# Mutating a nanobody against 3-dehydroquinate dehydratase

The target was 3-dehydroquinate dehydratase from Notoacmeibacter.

Target sequence: MKLAVVSSPVPGQVNAVLSNVALYLEQRSWRLAGLVQSDVDRPDRRHADMHVRVLPNGETFRISQDLGSNSRGCRLDTASLEAAVGIVTEAMSGDIDLLIVNKFGKQEAQGGGFHALIGEAVLRGIPVLTAVNNLNRAAFDDFSGGLAHELPAVEEDILGWLSKSRVGRAA

Starting nanobody, numbered sequentially along its chain: EVQLVESGGGLVQAGGSLRLFCAASGFMSLAPVDAWLRQAPGKRREWVALIKEDGGTDYADSVKDRFTISRDNAKNTVSLQMNSLKPEDTAIYFCARLSTFSGLLWGQGTQVTVSS

Backbone model:
Amino acid sequence: MKLAVVSSPVPGQVNAVLSNVALYLEQRSWRLAGLVQSDVDRPDRRHADMHVRVLPNGETFRISQDLGSNSRGCRLDTASLEAAVGIVTEAMSGDIDLLIVNKFGKQEAQGGGFHALIGEAVLRGIPVLTAVNNLNRAAFDDFSGGLAHELPAVEEDILGWLSKSRVGRAA
Amino acid sequence: EVQLVESGGGLVQAGGSLRLFCAASGFMSLAPVDAWLRQAPGKRREWVALIKEDGGTDYADSVKDRFTISRDNAKNTVSLQMNSLKPEDTAIYFCARLSTFSGLLWGQGTQVTVSS
């Protein structure tokens, strides 16, 4: 199964690594679909001005933070998530080398958001790279049947896996 | 808990036909994608065919025009009609389903052996 999941205990590390991997692959003419985190920071702000970039068209959406009692991190609002899913769904009708989804989050755990696109890509043998936090780990393990490839938040390891997955797909 | 169970595998001569069935236990009203995959000895699992909720189908190049996926919503089954079978089609065949709440579900597999 050509599905990999990246995790790290260090906040923000996974988003930065996935964004860097996407930029590296785009420079090498890989046809990417999905979304990655874009602008990480302003000099005087931490997480309030974070965005995601939708691939391949480059449209950006602001990430909403859950600032409730538990502070669960950054998340697209529902309308922005649905818009991103629509854009990526259309892109998946073309030739795509990698579906990259920066987060298997609460919506995906409930069967919404990118859940269907990730599943369809896996079933078609299109490589999928995603990430999960501890809150959604059980749902992700159920989704993948425990068959996802575990990767550290390390660019070299991720790129190594992608190289093997792309060659295997071609054979 | 939902389970997928394949049937219809067996031994068949090259050029022959075989029909596989996938039955799901439990309720299946929210199944956006059903698929067949296969795994030959010593090889990676590869997708064979899929059918979407709207009835749209797609096939791997190696089986296109020989295999047909179909779904019977009344019987809660998915089938794979395999015609013009070749020795290269010898594999364990798995059905799979993407379910809204259960994610990717896999069957146990059924053996198909095509003799030359």

All structures and effects on binding were computational predictions, and none was measured.

## CDR3 near target L123 and F143

The A96Y mutant was predicted to bind much worse than the starting design, which remained the incumbent. A96, at the base of CDR3, had only grazed target L123, and with tyrosine there the nanobody could not be placed with confidence. The site may have lacked room for a ring.

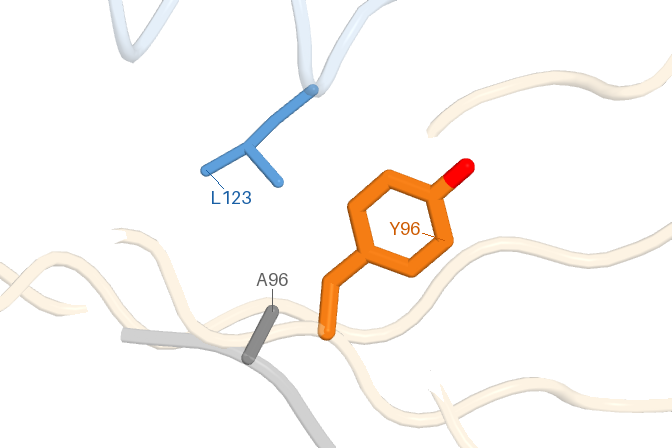
A96Y near target L123, with the old side chain in gray, the new one in orange and the target in blue. Dashes in these pictures mark polar contacts in a single prediction; the discussion ignores those that don't recur across predictions.

G103F weakened predicted binding and was dropped. G103 in CDR3 had made slight contact with target F143, but the mutant gave no reliable pose. The loop may have needed glycine's small size or its backbone freedom.

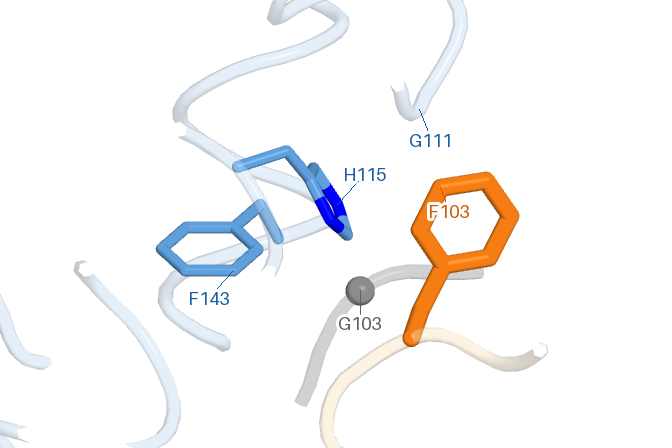
G103F with target G111, H115 and F143.

Engagement of the target by the F101L mutant was predicted to stay about the same, so the incumbent stood. Neither side chain at this CDR3 position held a steady contact with the target, which probably explained the tolerance.

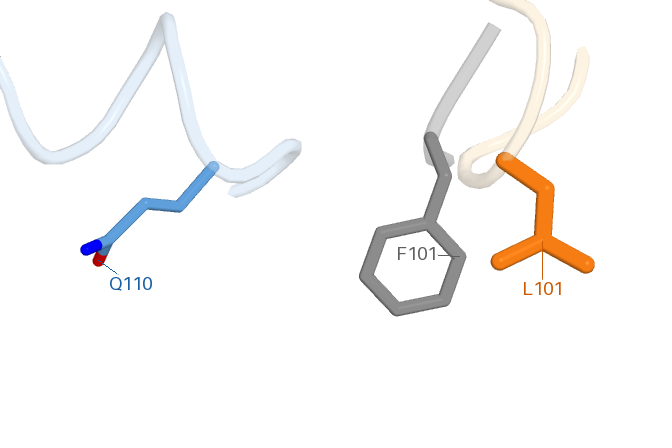
F101L with target Q110.

In a word, the prediction for L104F was "better", and it became the incumbent. L104 in CDR3 had rested against target V122 and L123 and shared a backbone hydrogen bond with F143. F104 lost that bond but spread across M1, G119, V122, L123 and F143, suggesting that a broad ring filled this hydrophobic patch more fully. Meanwhile, the backbone of binder T100 gained a hydrogen bond to target H115, and binder L98 lost contact with target A116.

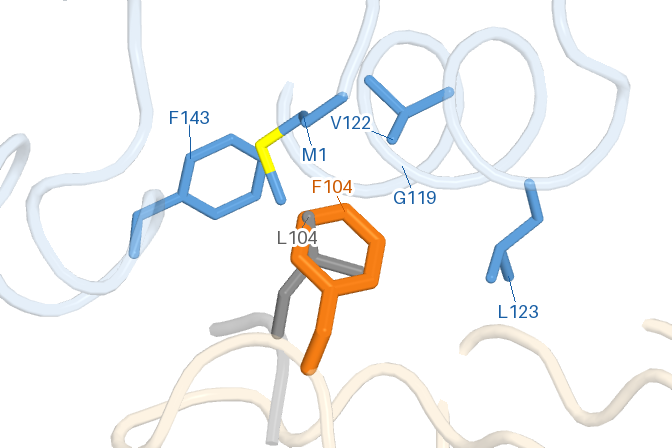
L104F with target M1, G119, V122, L123 and F143.

## CDR1 and CDR2 along the target's E120 helix

The thing to know about D58E was that it strengthened the modelled interaction, so it was carried forward. D58 in CDR2 had formed a salt bridge with target R124. The longer glutamate instead hydrogen-bonded to target S93, and sat near the like-charged E120. That exchange did not obviously account for the gain.

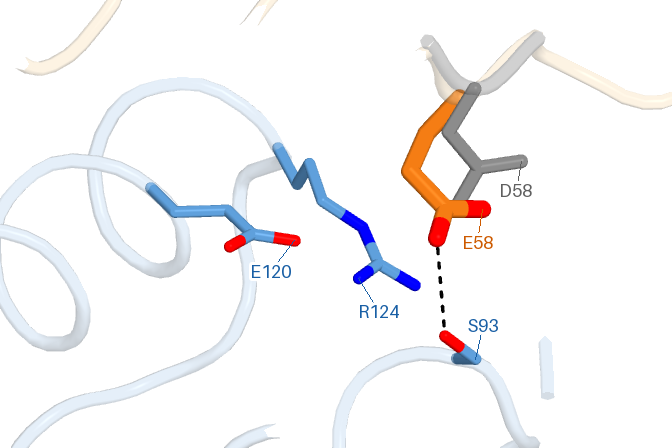
D58E with target S93, E120 and R124.

The mutant combining V33N, K52R and T100K was predicted to bind far worse and was set aside. In CDR1, N33 traded valine's contacts with target E120 and L123 for a hydrogen bond to the A116 backbone. In CDR2, R52 made a salt bridge with E120, which lysine had only brushed, but also approached the positive R124. K100 lay against target G111, without the backbone bond to H115. Lost contacts or repulsion might have outweighed the new bonds, but no single mutation could be blamed.

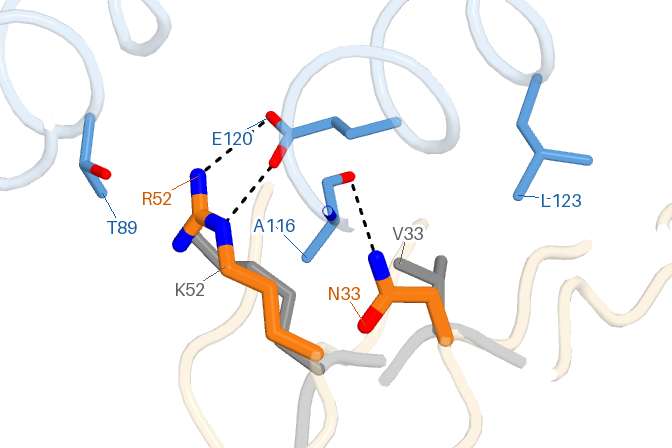
V33N and K52R with target T89, A116, E120 and L123.

Together, V33I, L50Y and E58R sharply weakened predicted binding, and none was kept. V33 had touched target E120 and L123, L50 in CDR2 had leaned on E120 and R124, and E58 had bonded to S93. All the replacements were larger, so crowding was plausible, but there was no dependable pose to confirm it.

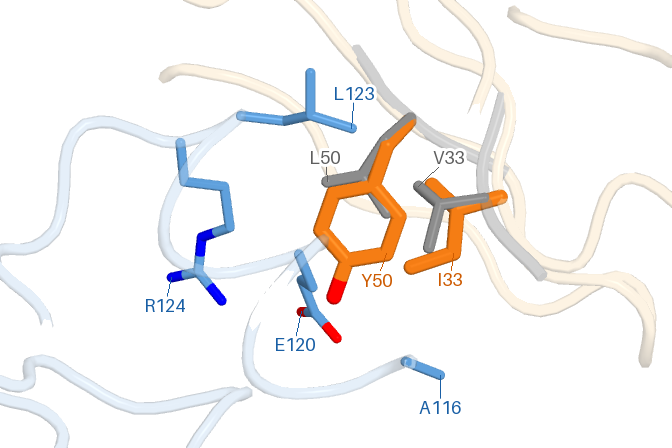
V33I and L50Y, laid onto the earlier design's pose, with target A116, E120, L123 and R124.

With V33Q, K52R and L98S, predicted engagement intensified, and this mutant became the incumbent. Q33 left target E120 and L123 to touch A116 and hydrogen-bond to its backbone. R52 again bridged to E120, close to R124. In CDR3, S98 settled against target G119 and L123, whereas leucine had touched H115 and F143, and binder L50 gained contact with L123. The small serine may have let the helix sit closer, though the credit belonged to the set.

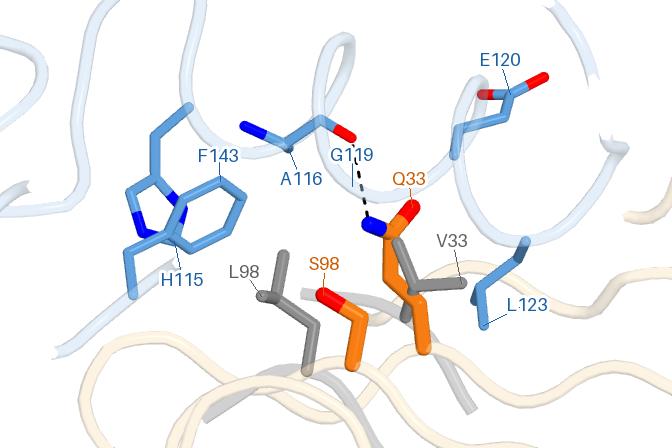
L98S and V33Q with target H115, A116, G119, E120, L123 and F143.

## Position 33 and its partners across the interface

The computed verdict on Q33Y, E58L and F104V together was "much worse", so the incumbent stayed. The mutations removed the amide that bonded to target A116, the carboxylate that bonded to S93 and the ring covering the hydrophobic patch. No trustworthy pose emerged, and their effects could not be separated.

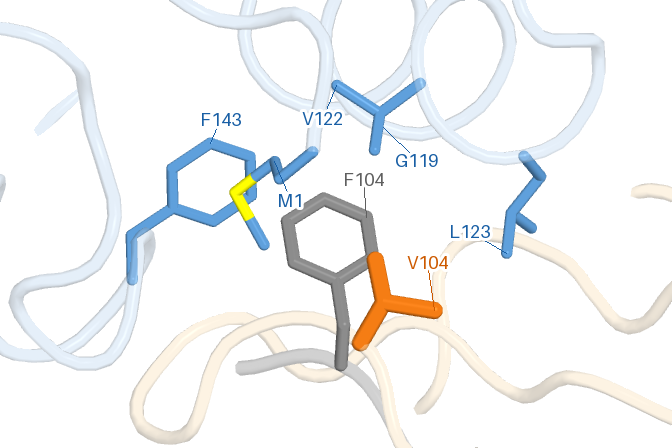
F104V, laid onto the earlier design's pose, with target M1, G119, V122, L123 and F143.

The main point about Q33Y, T100A and F104L was that they greatly weakened the modelled interaction, and they were discarded. The pose was again uncertain. Besides replacing the amide at 33, this mutant trimmed a residue that touched target H115 and restored the leucine that phenylalanine had already outperformed at 104.

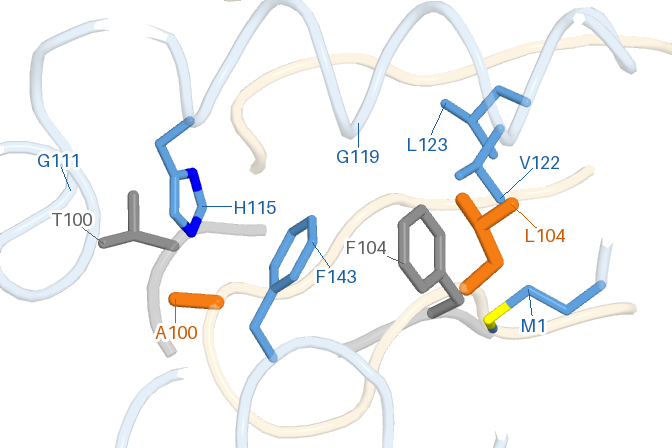
F104L and T100A, laid onto the earlier design's pose, with target M1, H115, V122, L123 and F143.

The mutant carrying Q33K, R97K and G103D was predicted to bind far worse and was not kept. Q33 had bonded to target A116, while in CDR3 R97 had only skimmed L123, and G103 had skimmed D142 and F143. An aspartate near D142 might have been repelled, but without a credible pose this remained a guess.

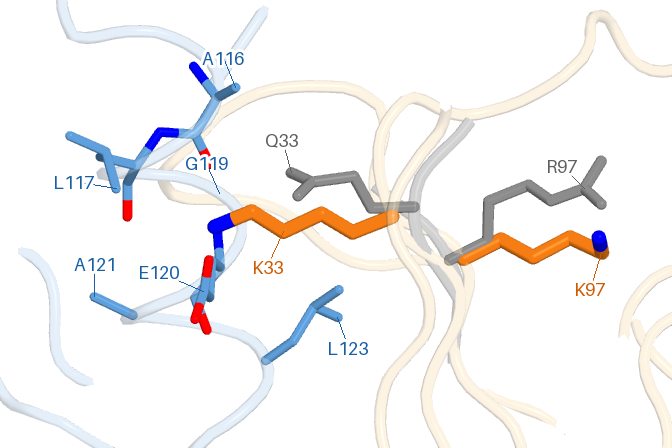
Q33K and R97K, laid onto the earlier design's pose, with target A116, G119, E120 and L123.

Q33N, E58I and T100K jointly improved predicted binding and were carried forward. The shorter N33 kept the bond to the target's A116 backbone and added contact with E120. I58 gave up the bond to S93 and lay against R124, whose long side chain offers some nonpolar surface. K100 bonded to H115 through its own backbone, and binder R52 now touched target T89 and hydrogen-bonded to its backbone. N33, R52 and K100 had fared badly alongside E58 and L98, so their value evidently depended on context.

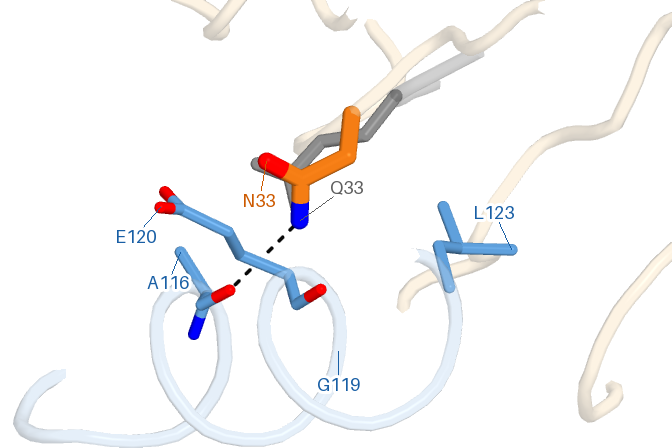
Q33N with target A116, G119, E120 and L123.

## Position 58 and the CDR3 tip

On the reversion I58E, predicted engagement waned steeply, so isoleucine stayed. Glutamate left target R124 and regained its bond to S93, while binder N33 lost contact with E120 and R52 lost its hold on T89. Glutamate had beaten aspartate earlier, but in this background it seemed to unsettle neighboring contacts.

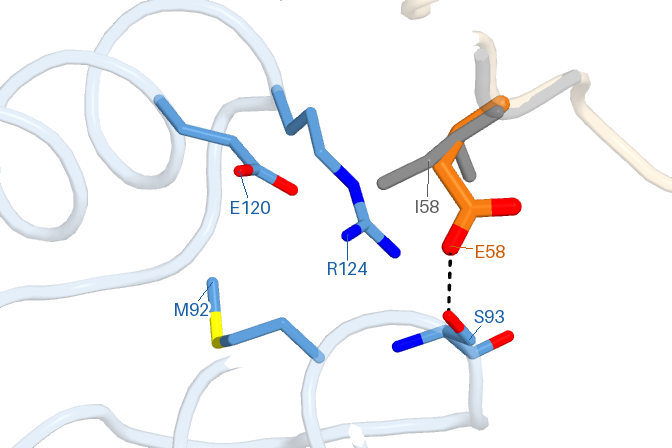
I58E with target M92, S93, E120 and R124.

Summed up in a word, S102L was predicted to be neutral, and it was not adopted. S102 in CDR3 had just reached target D142, and leucine found no lasting contact, so its extra hydrophobic surface apparently went unused.

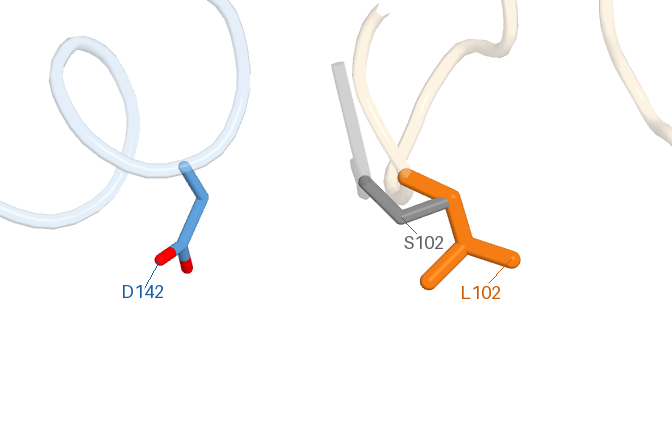
S102L with target D142.

What mattered about I58T was that it left the modelled interaction about as strong, and the incumbent held. Threonine still lay against target R124, although binder R52 lost its hydrogen bond to T89. A compact, uncharged, branched side chain appeared sufficient here, and that bond looked dispensable.

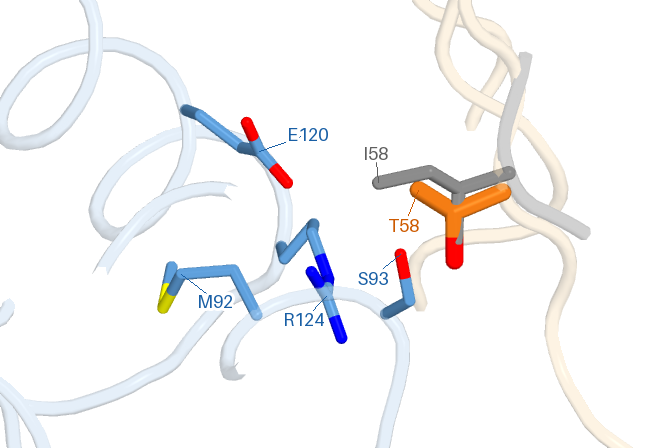
I58T with target M92, S93, E120 and R124.

The K100G mutant was predicted to bind about as well as the incumbent, which was retained. The backbone bond to target H115 faded to a marginal contact, suggesting that neither it nor the lysine's charge contributed much.

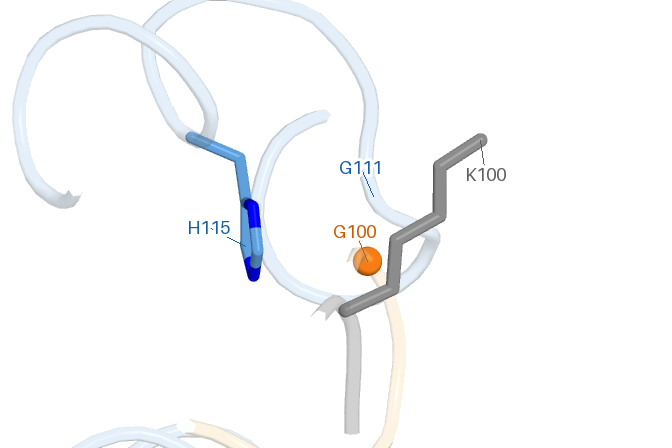
K100G with target G111 and H115.

## CDR2 and position 104

L50F, F101L and F104Y together greatly weakened predicted binding and were dropped. F50 kept leucine's contacts with target E120, L123 and R124, and Y104 covered the same patch as phenylalanine. L101 lost faint contacts with A109, Q110 and D142, and binder N33 slipped off E120. These small shifts explained little. F101L had been harmless earlier, which cast suspicion on bulk at 50 or a hydroxyl in the hydrophobic patch.

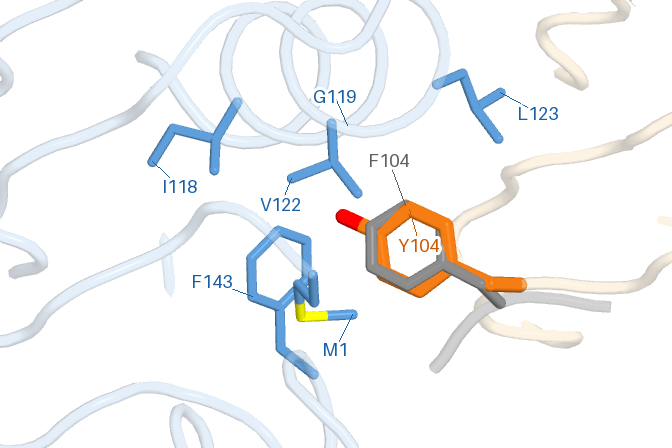
F104Y with target M1, I118, G119, V122, L123 and F143.

With R52K, I58T and F104Y, predicted engagement fell sharply, and the incumbent remained. No convincing pose was found. I58T alone had been tolerated, so the likelier causes were the loss of the arginine that spanned target T89 and E120, the tyrosine at 104, or both.

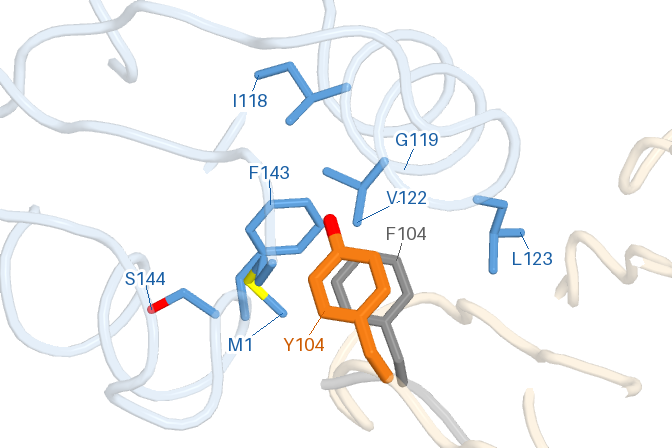
F104Y, laid onto the earlier design's pose, with target M1, G119, V122, L123, F143 and S144.

## The interface as a whole

The best design carried V33N, K52R, D58I, L98S, T100K and L104F. It had a confidently modelled interface and was predicted to bind far better than the start.

Final sequence: EVQLVESGGGLVQAGGSLRLFCAASGFMSLAPNDAWLRQAPGKRREWVALIREDGGTIYADSVKDRFTISRDNAKNTVSLQMNSLKPEDTAIYFCARSSKFSGFLWGQGTQVTVSS

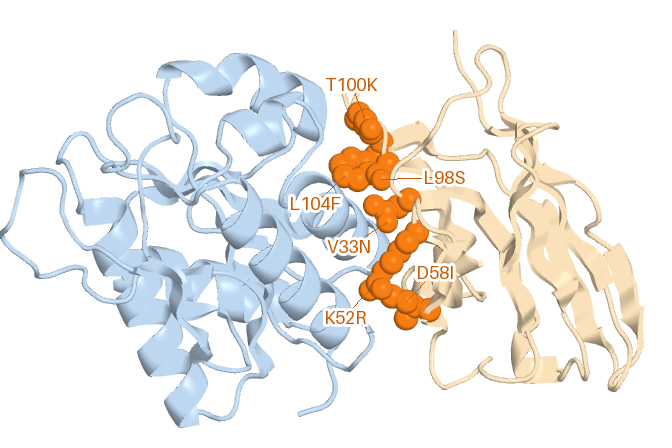
The final complex, with the target in pale blue, the binder in pale orange and the side chains that differ from the start as orange spheres.

The predictions favored nonpolar cover for the target helix running from H115 to R124. Phenylalanine at binder position 104 spanned target M1, G119, V122, L123 and F143, and its advantage over leucine was shown in isolation. Binder A35, L50 and framework W106 gathered around target L123, while W47 and L50 met R124. Position 58 was best served by isoleucine or threonine against R124.

The models also favored an amide at 33 bonding to the target's A116 backbone, arginine at 52 pairing with E120, and a small serine at 98 against G119, though these were gained only in combinations. Binder positions 100 to 102 tolerated the single changes tried.

The predictions argued against large rings at 96 and 103, and against glutamate at 58 once the other favored residues were in place. Less directly, they discouraged aromatic residues at 33 or 50 and any replacement for phenylalanine at 104.